# Designing a minibinder for antibiotic biosynthesis monooxygenase from Armatimonadota

Target sequence: MTVLTAYGFLHADKVDLFLSASKKNKALAVTETGCERFDYYISAEDALKFVFVEEWTTREDLEAHFQTGHFAEFMKAMGECLTQPPEIRIFQATLSE

Starting binder: MRRYKLEPIELGEGETAEDLLEAFRRRLRAIEAEAKDEEEYLRMMAILQTDFFRALIEFERRQ

Here is the predicted structure of the unmutated complex.
């Protein structure tokens, strides 16, 4: 499976926009083929720090997500919300069980 | 450090966020053809997506 994590920081006056755009994107992302996890969290120690955790069955499924309209709308909103580019890591992973 | 360099997404005077999105999607197709293996491809995707965020942040600052 393909795992993506994104760590980032928000403008103080854009937290509500971040949350609403993220909720909208997730609502559609979870309906996509191969979406196994799509979650985001605000840090308990810093209300302006977030992480996205995504799990996709295949890399091709993640690529298809990048082609969607809801990804496009989410990215436009993130241009307003983020103070700097996020730290993005993408892993090829196998669940150990 | 890195073996290769992705060309940054350029901001043009008067370009829209939609134009940047198309630039991102176009580069995404190009790395599919250029990556030697899956590991390199995933690394290139992460770099490209980070650069797309950078471009969008810069675009918003110009508004």
């Amino acid at each position: 499976m393909t795992v993506l994590t994104a760590y980032g920081f928000l403008h103080a006056d854009k937290v509500d926009l971040f949350l609403s755009a993220s909720k909208k994107n997730k609502a559609l992302a979870v309906t996509e083929t191969g979406c196994e996890r799509f979650d985001y969290y605000i840090s308990a120690e810093d209300a302006l720090k977030f992480v996205f955790v995504e799990e996709w069955t295949t890399r091709e499924d993640l690529e298809a997500h990048f082609q969607t309209g809801h990804f496009a709308e989410f990215m436009k909103a993130m241009g307003e919300c983020l103070t700097q580019p996020p730290e993005i890591r993408i892993f090829q992973a196998t669940l150990s069980e | 450090m890195r073996r290769y360099k992705l060309e940054p997404i350029e901001l043009g005077e008067g370009e829209t966020a939609e134009d940047l999105l198309e630039a991102f999607r176009r580069r995404l197709r190009a790395i599919e053809a250029e990556a030697k293996d899956e590991e390199e491809y995933l690394r290139m995707m992460a770099i490209l997506q980070t650069d797309f965020f950078r471009a969008l942040i810069e675009f918003e600052r110009r508004q």

All structures and outcomes here are computed predictions, and none has been tested in the laboratory.

## The faces toward the target's K76 and R59

Q: Binder A17 rests on target K76, and binder L56 on target M75. What do the swaps A17→G and L56→I do to affinity?

A: They are predicted to reduce it sharply. The binder adopts a different pose, with G17 grazing target P85 and I56 on target P86. Glycine and beta-branched isoleucine suit helices less well than the residues they replace, which may unsettle the fit.

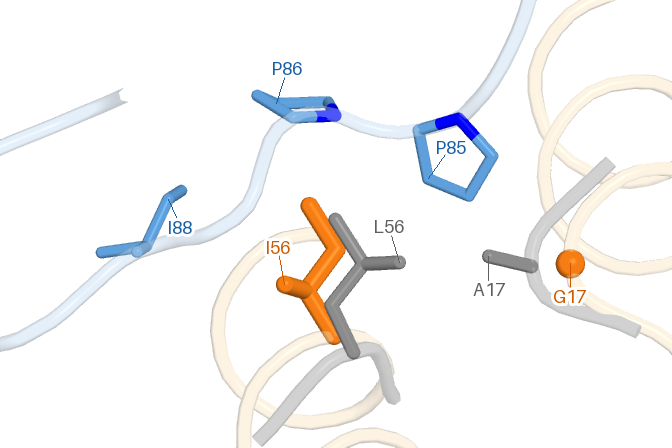
L56→I and A17→G near target P85, P86 and I88, with the old binder laid onto the new pose (old side chains gray, new ones orange, target residues blue). Only one of the repeated predictions is pictured each time, with dashes for its possible hydrogen bonds; some don't hold up in repeat predictions, and the text doesn't count them.

Q: Binder E38 forms a salt bridge with target R59, M45 packs against target R59, L62 and F66, and A46 against target I88 and I90. Do E38→D, M45→W and A46→V reduce affinity?

A: Yes, the predicted drop is large. D38 loses the bridge and lies near the target's like-charged E60. V46 keeps its partners, W45 lies on target F66, I88 and I90, and binder F24 loses target F66 and F71. The bulky tryptophan may be disrupting the central packing.

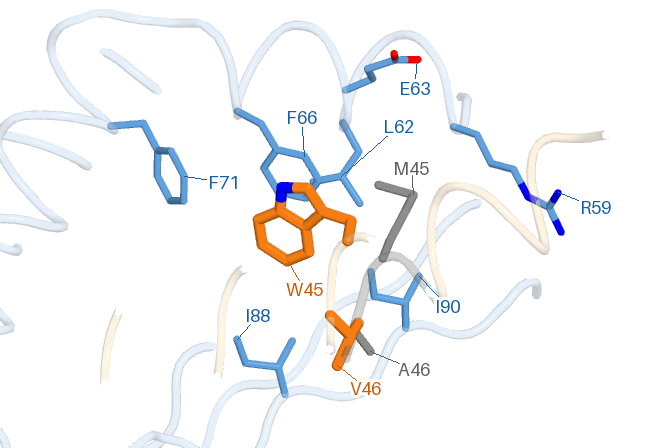
M45→W and A46→V with target R59, L62, F66, I88 and I90.

Q: Binder E18 pairs with target K76, while binder E32 sits near target E63, another acid. How do E18→D and E32→K compare with the parent sequence?

A: They probably outperform it, and both are carried forward. D18 keeps the salt bridge to K76, and K32 forms one with E63, although it also nears the target's positive R59. Turning repulsion into attraction is the likely benefit, but neither swap is tried alone.

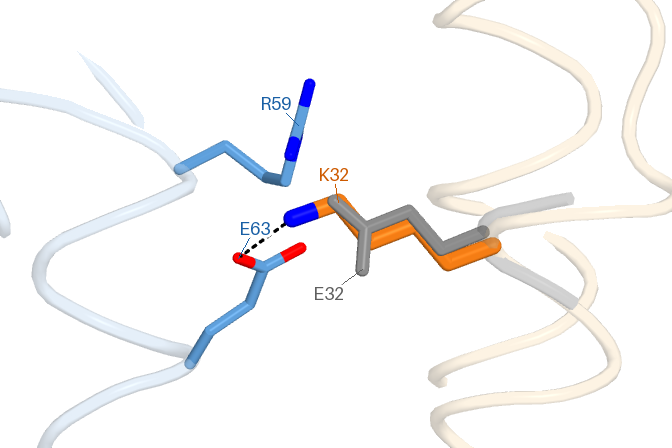
E32→K beside target R59 and E63.

Q: Binder E38 bridges to target R59, F52 touches target M75, and R54 touches target P85. Are E38→R, F52→Y and R54→L a help, a hindrance, or neither?

A: A major hindrance, by prediction. The binder finds no reliable placement, so new contacts cannot be read. Arginine facing R59 could repel it, though the other swaps may share the blame.

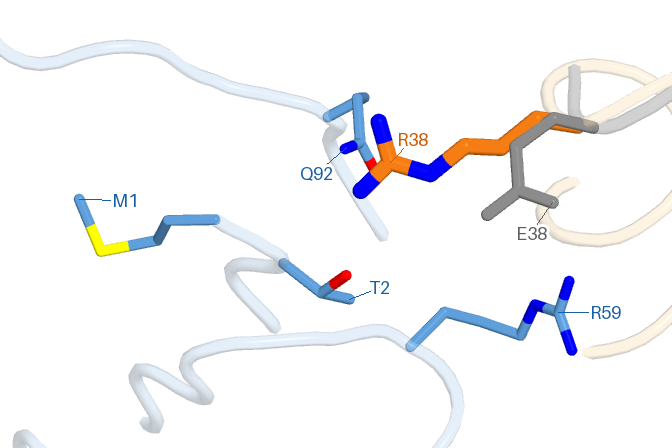
E38→R near target R59 and Q92, with the variant laid onto the earlier design's pose.

## The target's P85 loop and adjoining strand

Q: Binder A46 sits against target I88 and I90, and R54 against target P85. Do A46→V and R54→K hurt binding?

A: No, predicted binding is essentially unchanged, and the parent sequence stays. Both new residues keep the same partners. Valine seems to fit this nonpolar strand surface, which points to D38 or W45 for the earlier loss involving V46.

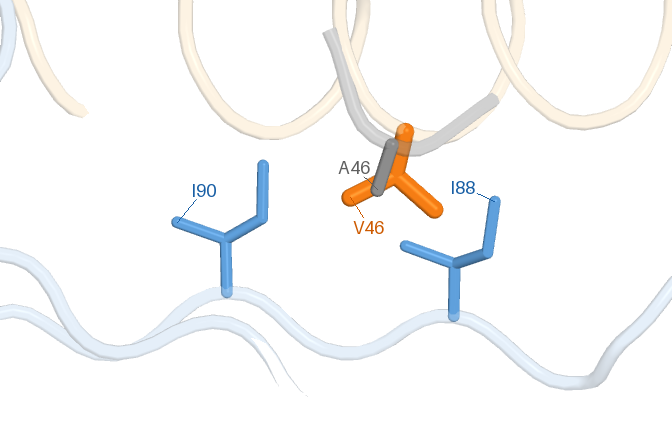
A46→V against target I88 and I90.

Q: Binder E38 pairs with target R59, F53 spans target M75, M78, L82, P86 and I88, and L56 touches M75. Might a variant with E38→Y, F53→H and L56→H bind more poorly?

A: Yes, far poorer binding is expected, and no dependable pose emerges. Polar histidines plausibly suit this greasy patch badly, and tyrosine cannot form the salt bridge.

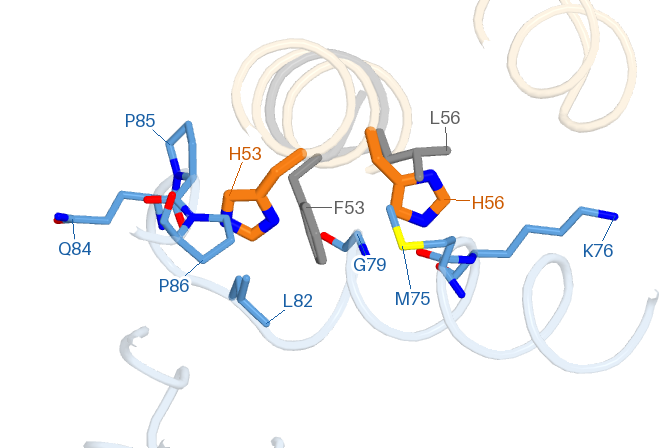
F53→H and L56→H near target M75, L82 and P86, with the variant laid onto the earlier design's pose.

Q: Binder L42 lies on target R59, I90 and Q92, and F53 covers the patch around target M75 and P86. What do L42→Q and F53→V do to affinity?

A: They leave predicted affinity about where it is and are not kept. Q42 gives up R59 but hydrogen-bonds to Q92. V53 touches only P86, while binder T50 gains a hydrogen bond to that proline's backbone and binder I57 reaches target G79. These gains may offset losing the ring.

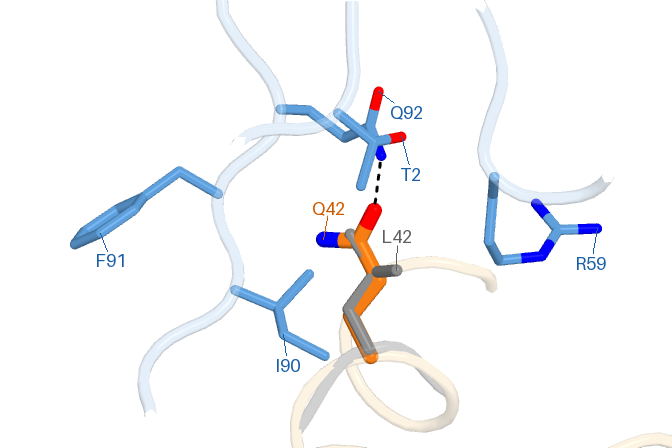
L42→Q among target R59, I90 and Q92.

## The hydrophobic center around target F66

Q: Binder Y41 touches target R59 and hydrogen-bonds to target E63, Q49 lies on target F66 and I88, and F53 covers the M75 patch. Do Y41→L, Q49→L and F53→V reduce affinity?

A: No, they are predicted to raise it, and all three join the parent sequence. L41 retains only R59, and V53 only target P86. L49 now reaches target F71 and M75 as well as F66 and I88. Replacing a polar amide with leucine in this oily pocket is a plausible explanation, though no step isolates it.

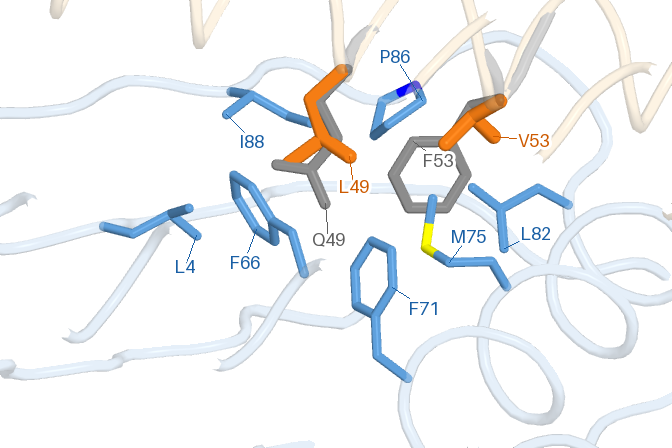
Q49→L and F53→V with target F66, F71, M75, P86 and I88.

Q: Binder F24 packs against target F66 and F71, and L49 against those rings plus target M75 and I88. How do F24→S and L49→F compare with the parent sequence?

A: They probably underperform it. S24 makes no lasting contact, and F49 touches only F66. Serine seems too small to cover the target's rings, and phenylalanine may fit the pocket less well than leucine.

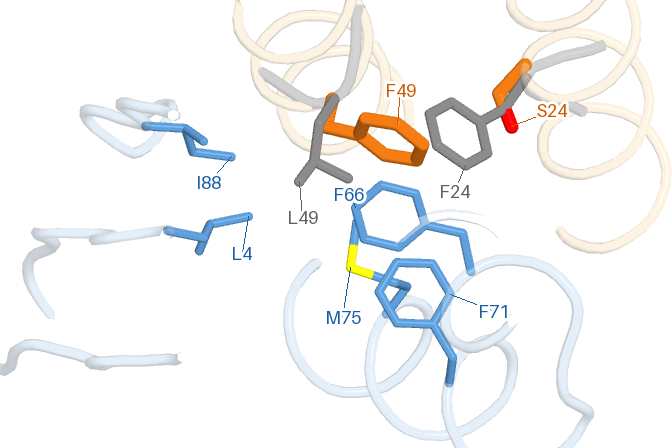
L49→F and F24→S near target F66, F71, M75 and I88.

## The rim and the positions bordering it

Q: Binder T50 only brushes target P85, P86 and I88, and binder F59 has no stable partner. Are T50→Q and F59→Y a help, a hindrance, or neither?

A: Neither, by prediction, so they are left out. Q50 rests on I88 and hydrogen-bonds to its backbone, while Y59 stays unengaged. A hydrogen bond at the rim may do little more than replace one to water.

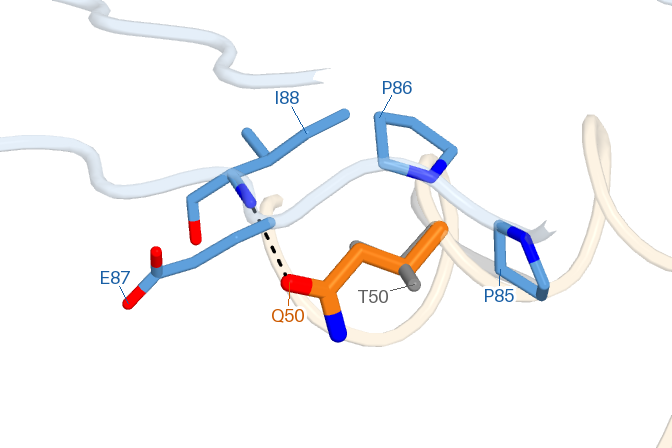
T50→Q beside target P85, P86 and I88.

Q: Binder L21 touches target A72, while K32 and E38 form salt bridges with target E63 and R59, respectively. Do L21→Y, K32→H and E38→Q hurt binding?

A: No, modelled binding is much the same, and the parent sequence stands. Y21 adds target F71 and a hydrogen bond to the target's F66 backbone. H32 hydrogen-bonds to E63, and Q38 to target Q92. Binder R25 trades its backbone bonds for one to target Q67. The new contacts may compensate for the lost bridges.

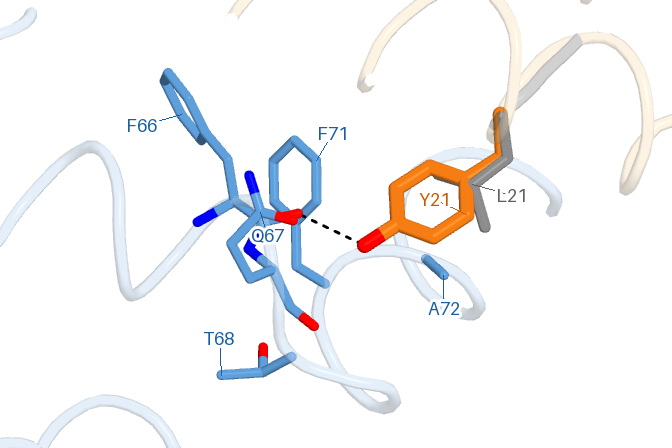
L21→Y with target F66, F71 and A72.

Q: Binder L42 contacts target R59, I90 and Q92, and binder E60 lies on target G79 and the like-charged E80. Might a variant with L42→Q and E60→A bind more poorly?

A: No, binding should be similar, and neither swap is adopted. Q42 again hydrogen-bonds to Q92, and A60 touches only E80. Removing the repulsion brings no evident gain, perhaps because water already screens it.

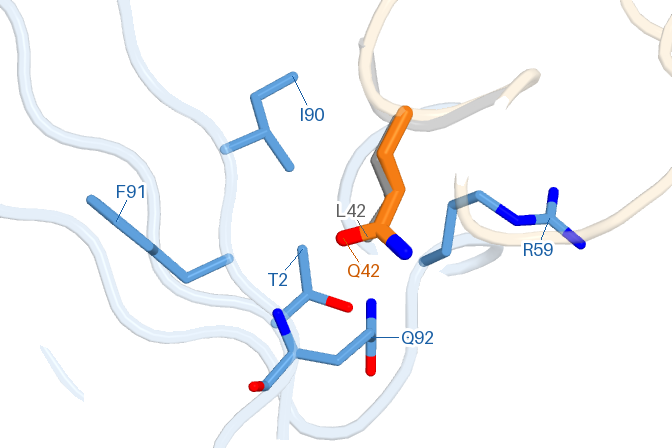
L42→Q near target R59, I90 and Q92.

Q: Binder F24 covers target F66 and F71, E38 pairs with target R59, and E60 lies on target G79 and E80. What do F24→N, E38→N and E60→M do to affinity?

A: They are predicted to reduce it. N38 hydrogen-bonds to target R59 and Q92, and M60 adds target K76. However, N24 loses hold of the target, binder L28 leaves F66, and binder R25 loses backbone bonds to target F66 and T68. As with S24, the missing ring is the likeliest cause.

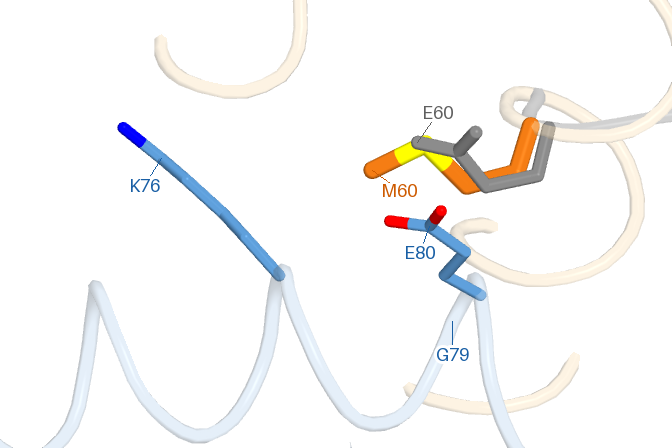
E60→M with target K76, G79 and E80.

Q: Binder L42 rests on target R59, I90 and Q92, R54 on target P85, and L56 on target M75. Do L42→S, R54→D and L56→F reduce affinity?

A: Yes, steeply, according to the prediction. S42 keeps I90 and hydrogen-bonds to Q92, D54 stays on P85, and F56 touches M75 and target K76. Binder L49 loses M75 and I57 loses target G79, so the larger ring may be crowding its neighbors. These modest shifts do not fully explain so large a drop.

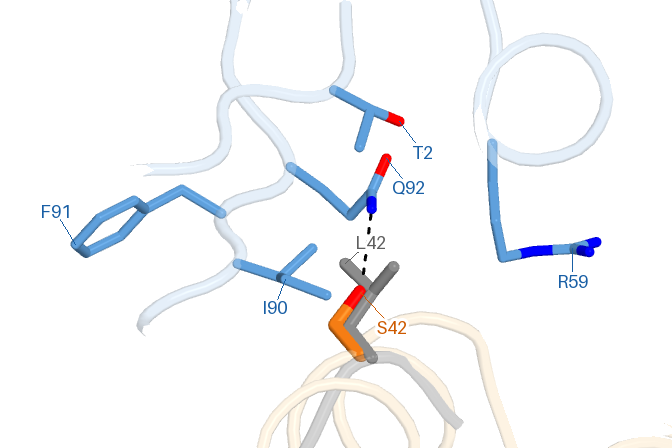
L42→S near target R59, I90 and Q92.

Q: Binder A17 touches target K76, and L41 touches target R59. How do A17→R and L41→I compare with the parent sequence?

A: They probably match it and are not retained. Each keeps its partner, suggesting that both sites have some room for variation.

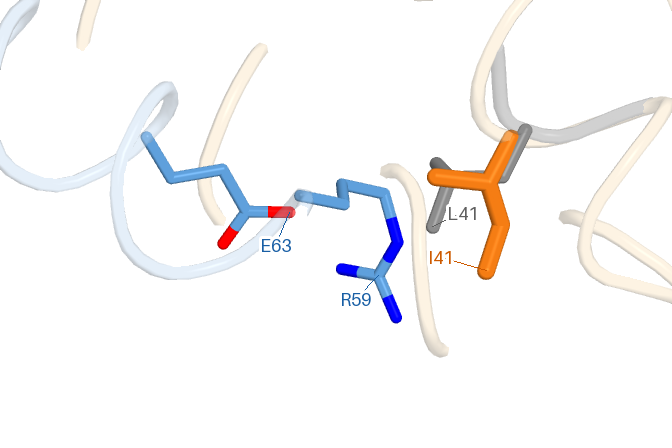
L41→I beside target R59 and E63.

Q: Binder M1 has no lasting target contact, and T50 skims target P85, P86 and I88. Are M1→S and T50→Q a help, a hindrance, or neither?

A: Neither, really, in the prediction, so the parent sequence remains. S1 is also unengaged, and Q50 repeats its hydrogen bond to the I88 backbone without apparent benefit.

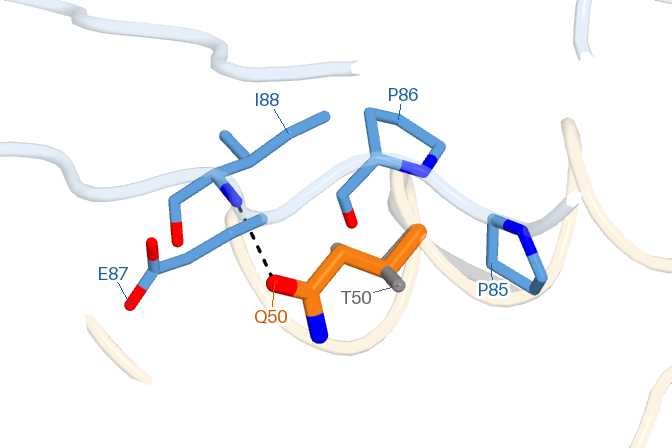
T50→Q with target P85, P86 and I88.

Q: Binder R27 makes no regular target contact, and T50 lightly meets target P85, P86 and I88. Do R27→G and T50→Q hurt binding?

A: No, computed binding is essentially unchanged, and the swaps are set aside. Q50 again bonds to the I88 backbone. G27 has no target partner, which may be why glycine is tolerated here.

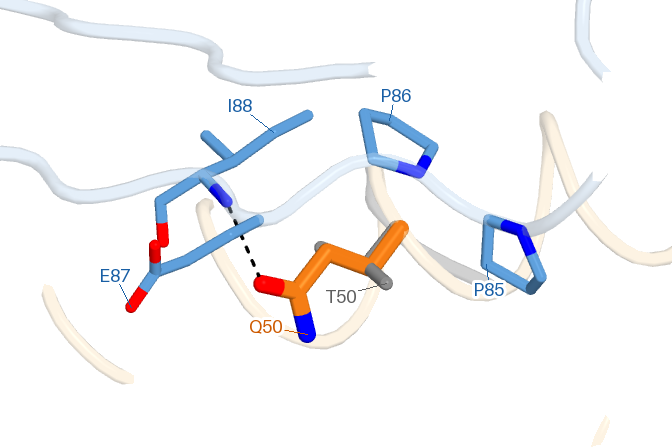
T50→Q next to target P85, P86 and I88.

## The whole interface

The best design carries E18→D, E32→K, Y41→L, Q49→L and F53→V. It is predicted to bind far better than the starting binder, with a confidently modelled interface.

Final binder: MRRYKLEPIELGEGETADDLLEAFRRRLRAIKAEAKDEEELLRMMAILLTDFVRALIEFERRQ

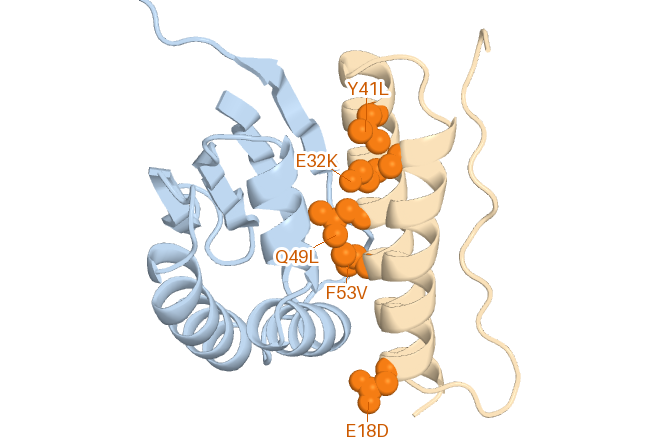
The final complex, with the target pale blue, the binder pale orange and side chains that differ from the start as orange spheres.

The predictions favor well-fitted nonpolar side chains over target F66, F71, M75 and I88: phenylalanine at binder position 24 and leucine at 49, flanked by L28, F52 and L56. Binder M45, A46, V53 and I57 extend this packing from target L62 to the P85 loop and I90.

Around that center, the favored design pairs binder D18 with target K76, K32 with target E63, and E38 with target R59, while binder R25 hydrogen-bonds to the target backbone from F66 to T68. The bridges at 32 and 38 appear replaceable when other contacts compensate. Extra hydrogen bonds from binder 42 or 50 bring no predicted gain.

The predictions argue against small polar residues at binder 24, tryptophan at 45, arginine facing target R59, histidines over the M75 patch, and replacing L56. Each of these warnings is an inference from swaps made in combination.